Biochemist: Which residue stands out at this site?

Structural biologist: An arginine on a helix of the target, which meets greasy, polar and acidic side chains of the binder all at once. The target is a Complex 1 LYR protein domain-containing protein from the Closterium peracerosum-strigosum-littorale complex. Every structure and outcome we discuss is computed, not measured.

Biochemist: Here is the target: MPPPAPAQVLSLYRTLLREARRFQNYNIRHYAARRIHEGFAENRGMADPVKVEAAYEEGVRSLAVVRRQVVVCNMYAAPQPSVMEVDQPMARHSS

And the starting binder, a nanobody: QVQLVESGGGLVQAGGSLRLSCTASGYISSIDIMAWYRQAPGKERELVAAILSGGLTLYADSVKGRFTISRDNTKNTVSLQMDSLKPEDTAVYYCNAFLADPRLPPTLDFWGQGTQVTVSS

A model of the two together, with the target as the first chain:
Amino acid sequence: MPPPAPAQVLSLYRTLLREARRFQNYNIRHYAARRIHEGFAENRGMADPVKVEAAYEEGVRSLAVVRRQVVVCNMYAAPQPSVMEVDQPMARHSS
Amino acid sequence: QVQLVESGGGLVQAGGSLRLSCTASGYISSIDIMAWYRQAPGKERELVAAILSGGLTLYADSVKGRFTISRDNTKNTVSLQMDSLKPEDTAVYYCNAFLADPRLPPTLDFWGQGTQVTVSS
């Protein structure tokens, strides 16, 4: 299929970041945003259409994953911290 | 609460150059995208160039090789160097900033007021 237009790439990036903000858990939300930034950042300063296309395709796959994870994660109370929670010693500190 | 201030527009002869600048101010932790859009009379607003926080740059096909976007993250400034200008580049140019910081309120897009660029033949 034809490669994505620059505006499509940008729209996908915006959409990914919008979806990532919907995670209620702080650590998951920050991890998702960081992964999105990293997925697009590996080609820093690059205008190569092939690399832009690769980032786009990875972004499309990631969007589907993020949408599913947002639904699953937000359906649950988070009864205990995961290894990805910011507060690996949270019970030890102020709590 | 984020304000974008654009500068550098004006009237220029075809083949000339212009440099647009846009500085973001206000409550800013990080900006995920800085971009330039343009809108000519009777046309839809279109992306000209964007630069992502990681450094990836995107250009409309119509400006590739002639325009260069750059940003200074320490000053939250984006610039658009426009060389080899053509009458078809005549438009109002808008600066755009997109902030998806999960600690901020849900308002994500911020726009400048626009600056006129007119290229005469």

Numbering runs sequentially along each chain, without an antibody scheme. How do they meet?

Structural biologist: That arginine, target R14, contacts binder I33, N96, F98 and D109. The binder's CDR2 loop covers target L10, Y13 and F40, while CDR3 lies along L17, R18 and R21. Each design makes substitutions in the parent sequence, the best binder so far, and is compared with it.

Biochemist: What do G54S, G55A and R103W do together?

Structural biologist: G54 has a backbone hydrogen bond to target R44, G55 grazes that residue, and R103 has no lasting contact. The design ranks worse. S54 only brushes R44, and neither other newcomer engages the target. The lost bond may matter, but the substitutions can't be separated.

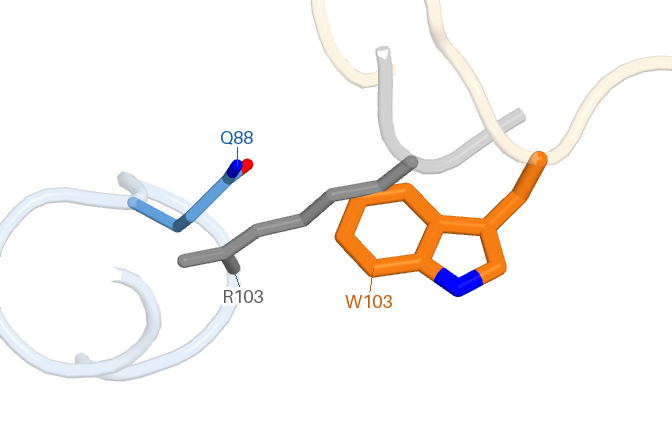
R103W near target Q88, with the old binder laid onto the new pose, the old side chain gray, the new one orange and the target blue. The close-ups each come from a single predicted structure, whose polar contacts are dashed; the description keeps to bonds found in a majority of the models.

Biochemist: And T57I with P102F and P106G?

Structural biologist: T57 has no regular partner, P102 rests against target R29 and H30, and P106 skims R21. The modelled interaction gets stronger, so all three are kept. I57 just reaches target M46 and A47, the other two positions keep their partners, and binder P105 loses its backbone hydrogen bond to R21. These contacts don't clearly explain the gain.

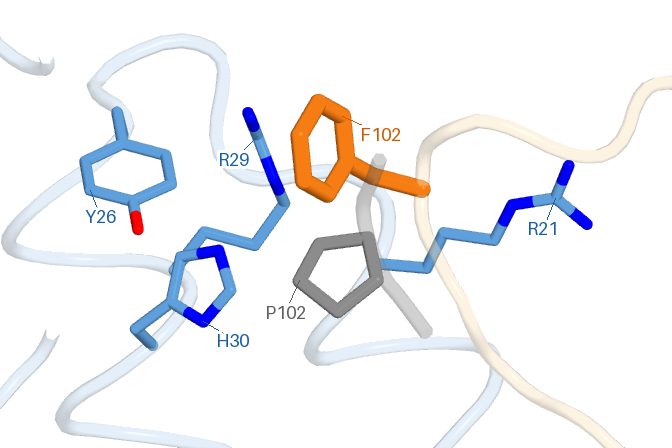
P102F with target R21, Y26, R29 and H30.

Biochemist: What about A100R?

Structural biologist: A100 sits against target L17. The predicted effect is negative. Arginine instead contacts target A33 and H37, hydrogen-bonding to the histidine. Binder D32 gains contact with target Y13, but hydrogen bonds disappear from binder Y37 to target R14 and from binder S53 to Y13. Accommodating the long side chain probably disturbs the surrounding fit.

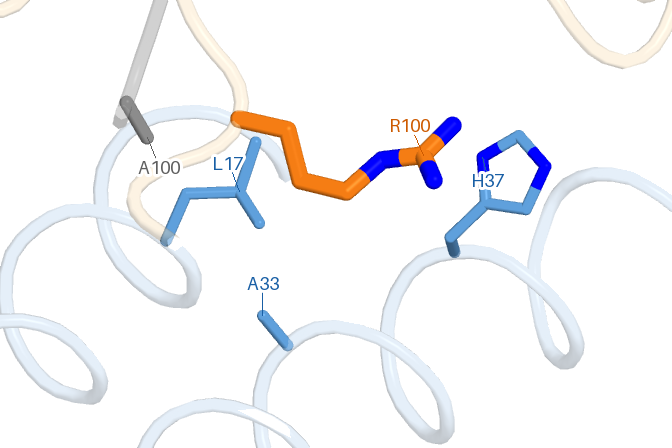
A100R with target L17, A33 and H37.

Biochemist: How do D32N, L52M and I57L fare together?

Structural biologist: D32 touches target L17 and hydrogen-bonds to H37, L52 lies against Y13 and F40, and I57 grazes M46 and A47. This design ranks far worse. Of those contacts, only the H37 bond and the Y13 packing survive, and binder Y37 and S53 again lose their hydrogen bonds. Each substitution looks conservative, and none can be blamed individually.

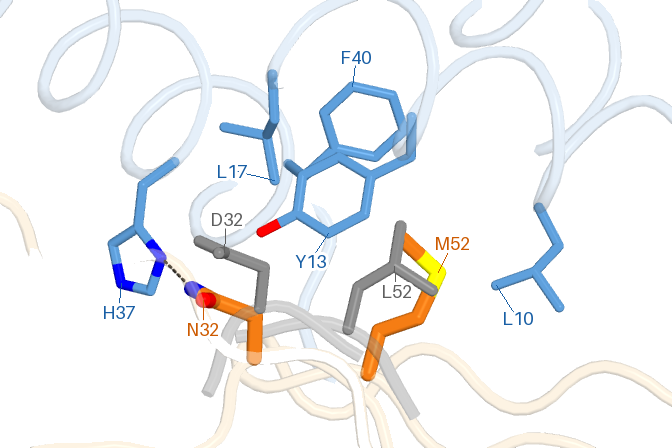
L52M and D32N with target L10, Y13, L17, H37 and F40.

Biochemist: What happens with S53R?

Structural biologist: S53 hydrogen-bonds to target Y13. The substitution is expected to enhance affinity, and it joins the parent sequence. Arginine gives up that bond and leans on target H37. Covering the histidine ring may be worth more than a hydroxyl bond that water can replace.

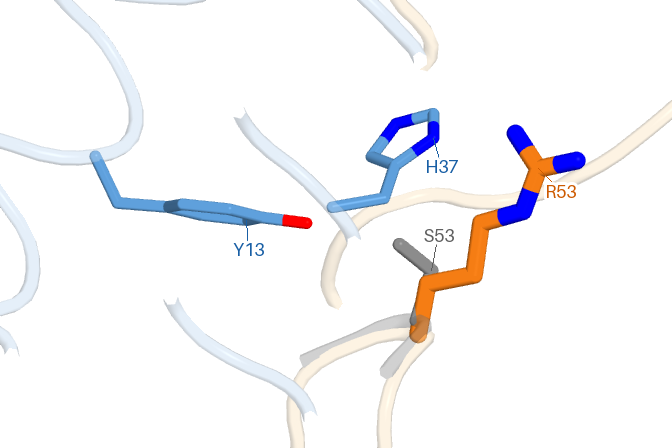
S53R with target Y13 and H37.

Biochemist: And L56M?

Structural biologist: L56 nestles against target F40 and V52. The predicted effect is positive, and methionine is carried forward. Its partners are the same, so the contacts give no clear reason, though a flexible, unbranched side chain might follow this hydrophobic surface more closely.

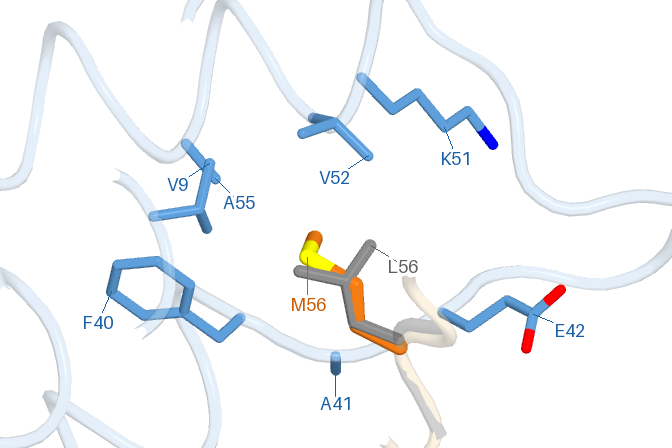
L56M with target V9, F40, A41, E42, K51, V52 and A55.

Biochemist: What does G54R do?

Structural biologist: In this parent sequence, G54 shares a backbone-to-backbone hydrogen bond with target E42. With arginine the modelled interaction gets stronger, so it stays. R54 keeps that bond and adds packing against target H37 and A41. Its reach probably helps, something the short serine in the earlier combination lacks.

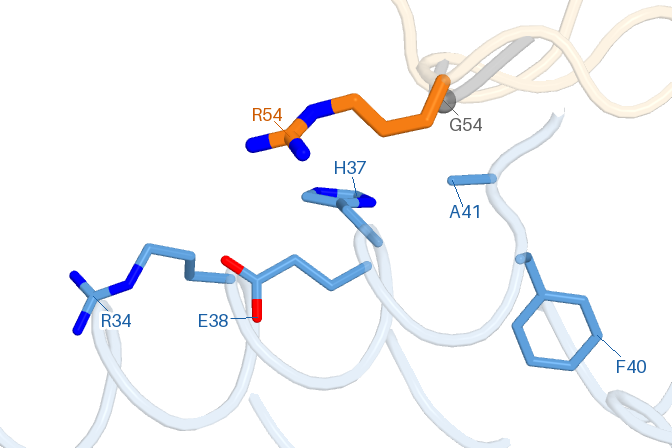
G54R with target R34, H37, E38, F40 and A41.

Biochemist: How about D109N?

Structural biologist: D109 forms salt bridges with target R14 and R18. This substitution is expected to reduce affinity. Asparagine hardly touches either arginine, and farther off, binder M56 and L58 lose target V52 while binder Y59 loses A47. Since the amide is about the same size as the acid, the missing negative charge is the likely cause.

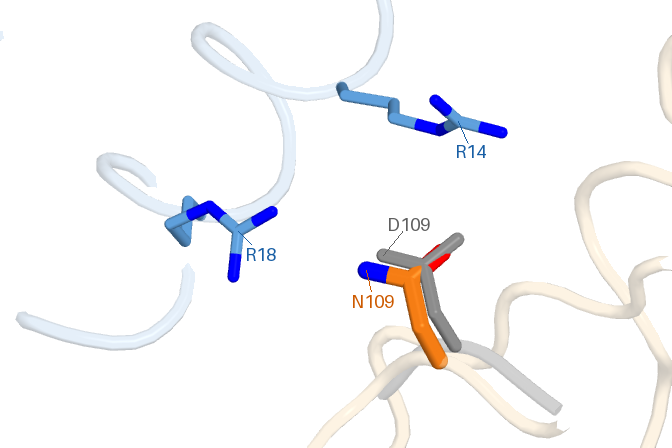
D109N with target R14 and R18.

Biochemist: And L58M?

Structural biologist: L58 fits against target V9, L10 and V52. The modelled interaction gets much weaker. Methionine keeps V9 and L10 but trades V52 for P6. Binder M56 also loses V52 and Y59 loses target A47, although R53 gains a hydrogen bond to target H37. Leucine's shape may seat this whole stretch of CDR2.

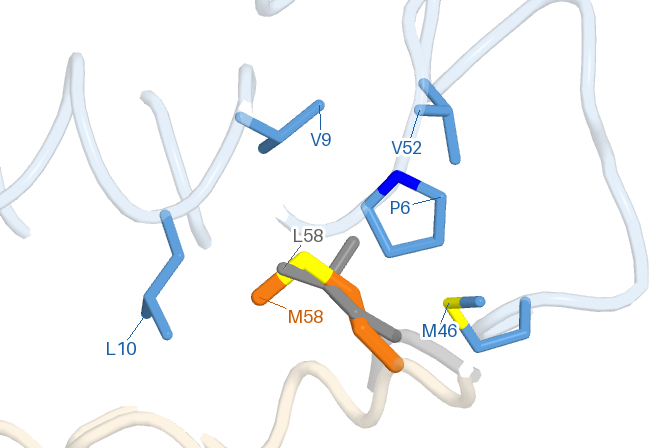
L58M with target P6, V9, L10, M46 and V52.

Biochemist: What comes of L99S?

Structural biologist: L99 makes no persistent contact with the target. The design ranks about the same, so the parent sequence stands. Serine makes none either, which suggests this side chain contributes little to the interface.

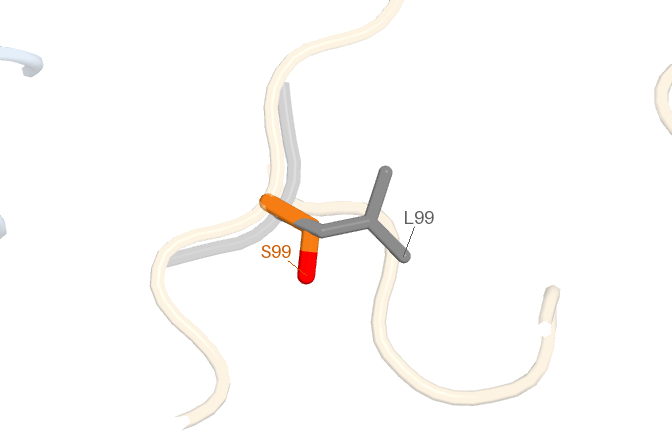
L99S, with no target residue near enough to draw.

Biochemist: What about D101G?

Structural biologist: D101 only brushes target R21. The predicted effect is strongly negative. Glycine brushes it too, but distant contacts shift. Binder R54 switches its backbone bond from target E42 to R44, and M56 and L58 leave target V52, while M56 picks up R44 and L108 picks up target R18. Aspartate may support a CDR3 shape that positions the whole binder.

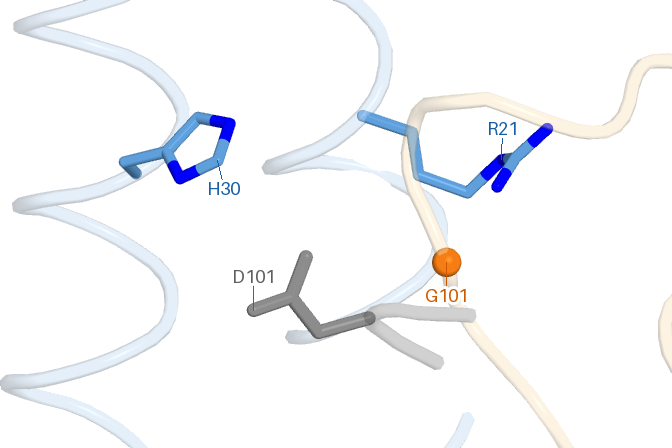
D101G with target R21 and H30.

Biochemist: And R53I?

Structural biologist: R53 leans on target H37. Predicted affinity is essentially unchanged, and arginine is retained. Isoleucine covers the same histidine, and binder L108 gains contact with target R18. That suggests the advantage over serine comes from packing more than from charge.

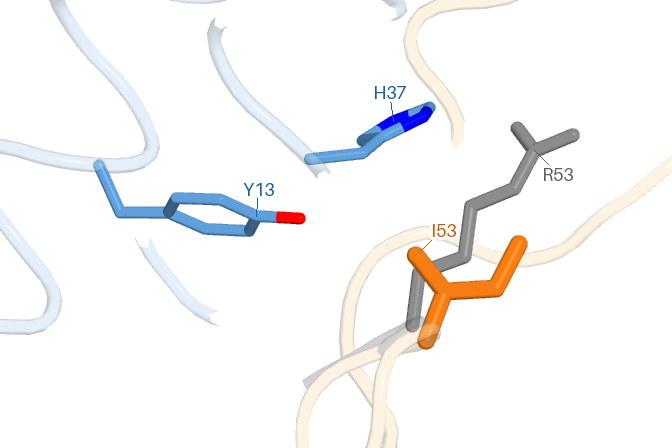
R53I with target Y13 and H37.

Biochemist: How does L58F fare?

Structural biologist: The leucine, again, contacts target V9, L10 and V52. Phenylalanine ranks far worse. Like methionine, it exchanges V52 for P6. Binder M56 loses V52, Y59 loses target A47, and R54 loses its backbone bond with target E42. Hydrophobicity alone seems insufficient here, as neither a longer chain nor a ring reproduces leucine's fit.

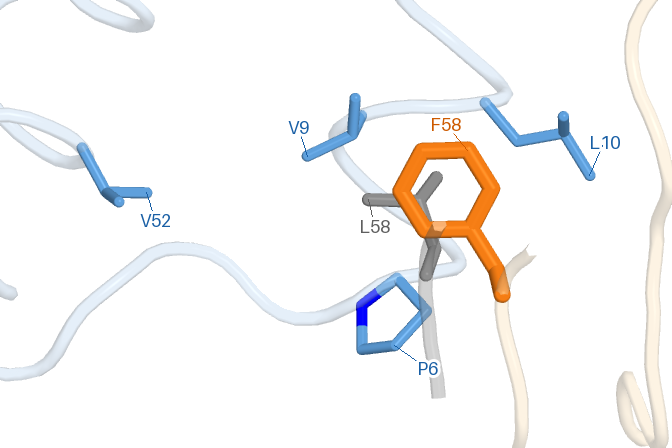
L58F with target P6, V9, L10 and V52.

Biochemist: What does G55L do?

Structural biologist: G55 lightly touches target E42. Leucine is expected to reduce affinity sharply. It contacts target Y13 and A41 and makes a backbone bond to R44, and binder L108 gains target R18. However, binder L52 shifts from target F40 to L10, and R54 comes off target H37 and A41. The added bulk probably displaces its neighbours, or the turn needs glycine's backbone freedom.

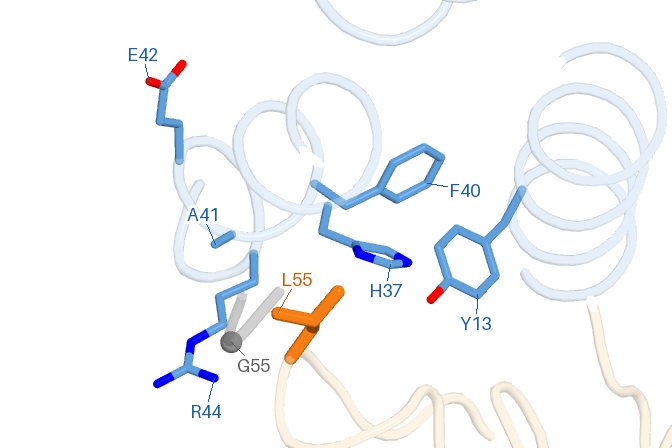
G55L with target Y13, H37, F40, A41, E42 and R44.

Biochemist: And L52I?

Structural biologist: L52 lies against the rings of target Y13 and F40. The modelled interaction gets far weaker. Isoleucine keeps both and adds L10, and binder F102 reaches target A20, but R54 loses target H37 and Y59 loses A47. This spot appears sensitive to shape, so moving the branch closer to the backbone may nudge the loop out of place.

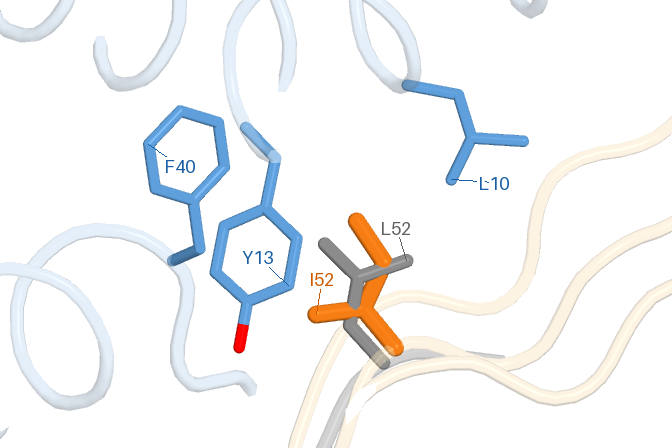
L52I with target L10, Y13 and F40.

Biochemist: What happens with D101I?

Structural biologist: D101 has just its glancing contact with target R21. This design ranks far worse. Isoleucine grazes R21 too, binder R53 gains a hydrogen bond to target H37, and L108 gains target R18. As with glycine, CDR2 loses its E42 bond and V52 packing on the target. Similar losses from such different replacements suggest a structural role for aspartate, which its direct contact doesn't reveal.

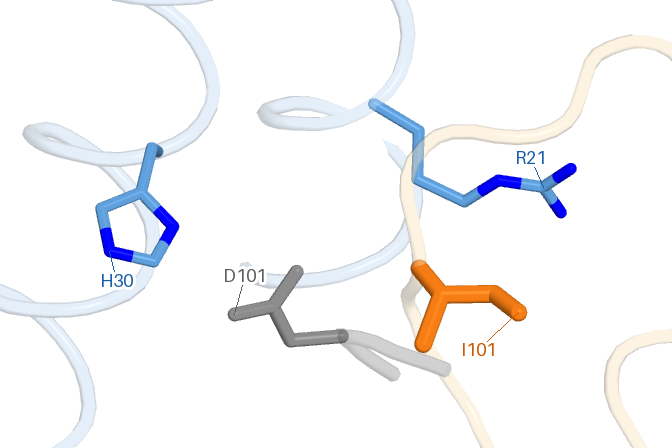
D101I with target R21 and H30.

Biochemist: How about R54G, M56K and L99T together?

Structural biologist: R54 contacts target H37, A41 and the E42 backbone, M56 covers F40 and V52, and L99 has no stable partner. The predicted effect is heavily negative. G54 merely skims E42, K56 grazes target V9, F40 and E42, and T99 stays unengaged. Binder L58 loses V52 and Y59 loses target A47, though L108 gains target R18. Undoing G54R and putting a charge on a hydrophobic patch are both plausible causes, but this design isolates neither.

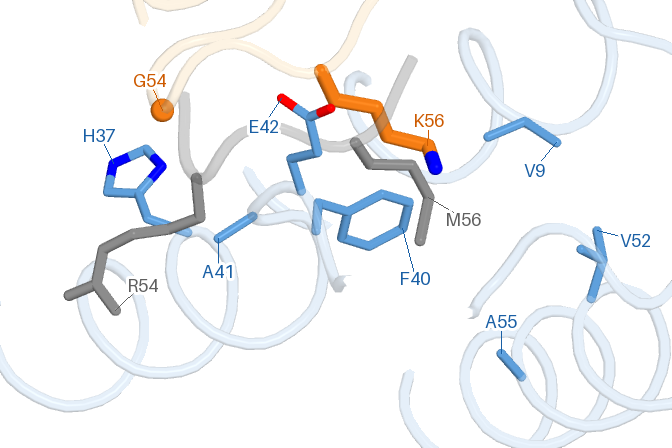
M56K and R54G with target V9, H37, F40, A41, E42, V52 and A55.

Biochemist: And L52R?

Structural biologist: L52 again starts against target Y13 and F40. The design ranks far worse, and its placement is too uncertain to describe new contacts. Presumably a long, charged side chain suits this snug aromatic patch poorly.

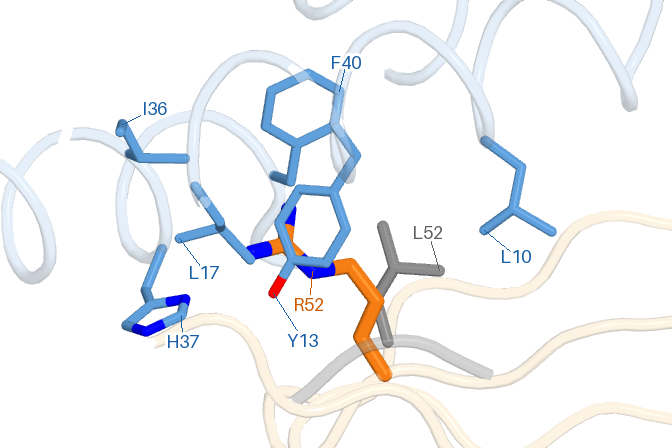
L52R, with the variant laid onto the earlier design's pose, among target L10, Y13, L17, I36, H37 and F40.

Biochemist: Which design is best overall?

Structural biologist: The one carrying S53R, G54R, L56M, T57I, P102F and P106G. It ranks far better than the start, and its interface is predicted with confidence.

Its sequence is: QVQLVESGGGLVQAGGSLRLSCTASGYISSIDIMAWYRQAPGKERELVAAILRRGMILYADSVKGRFTISRDNTKNTVSLQMDSLKPEDTAVYYCNAFLADFRLPGTLDFWGQGTQVTVSS

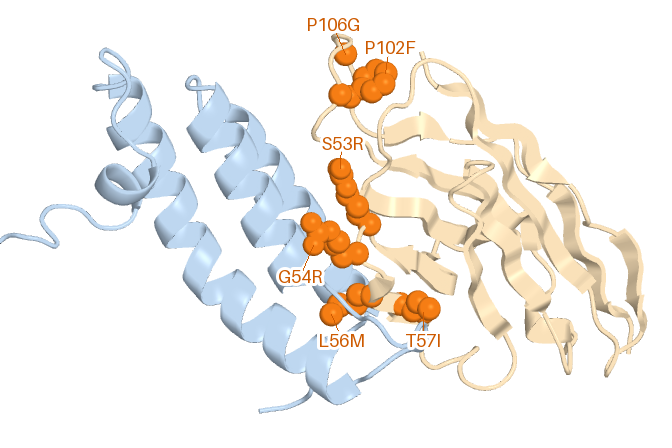
The whole final complex, with the target pale blue, the binder pale orange and side chains that differ from the start as orange spheres.

Biochemist: So what does this target want from a binder?

Structural biologist: The predictions favor a closely fitted hydrophobic CDR2: leucine at 52 against target Y13 and F40, methionine at 56 against F40 and V52, and leucine at 58 against V9, L10 and V52. Beside target H37, they favor a side chain large enough to pack at binder position 53, either arginine or isoleucine, followed by arginine at 54 and glycine at 55.

In CDR3, they favor an acid at 109 facing target R14 and R18, a small residue at 100, and aspartate at 101 despite its slight contact. Position 99 tolerates serine. Binder I57, F102 and G106 are supported only as a group. Binder D32, I33, Y37, L47, N96 and F98 also line the modelled interface, but none is varied alone.

The predictions argue against reshaping either of those CDR2 leucines, crowding positions 55 or 100, replacing D101 or D109, and probably against putting charge on the hydrophobic patch. A new contact is a poor bargain when it unseats the contacts around it.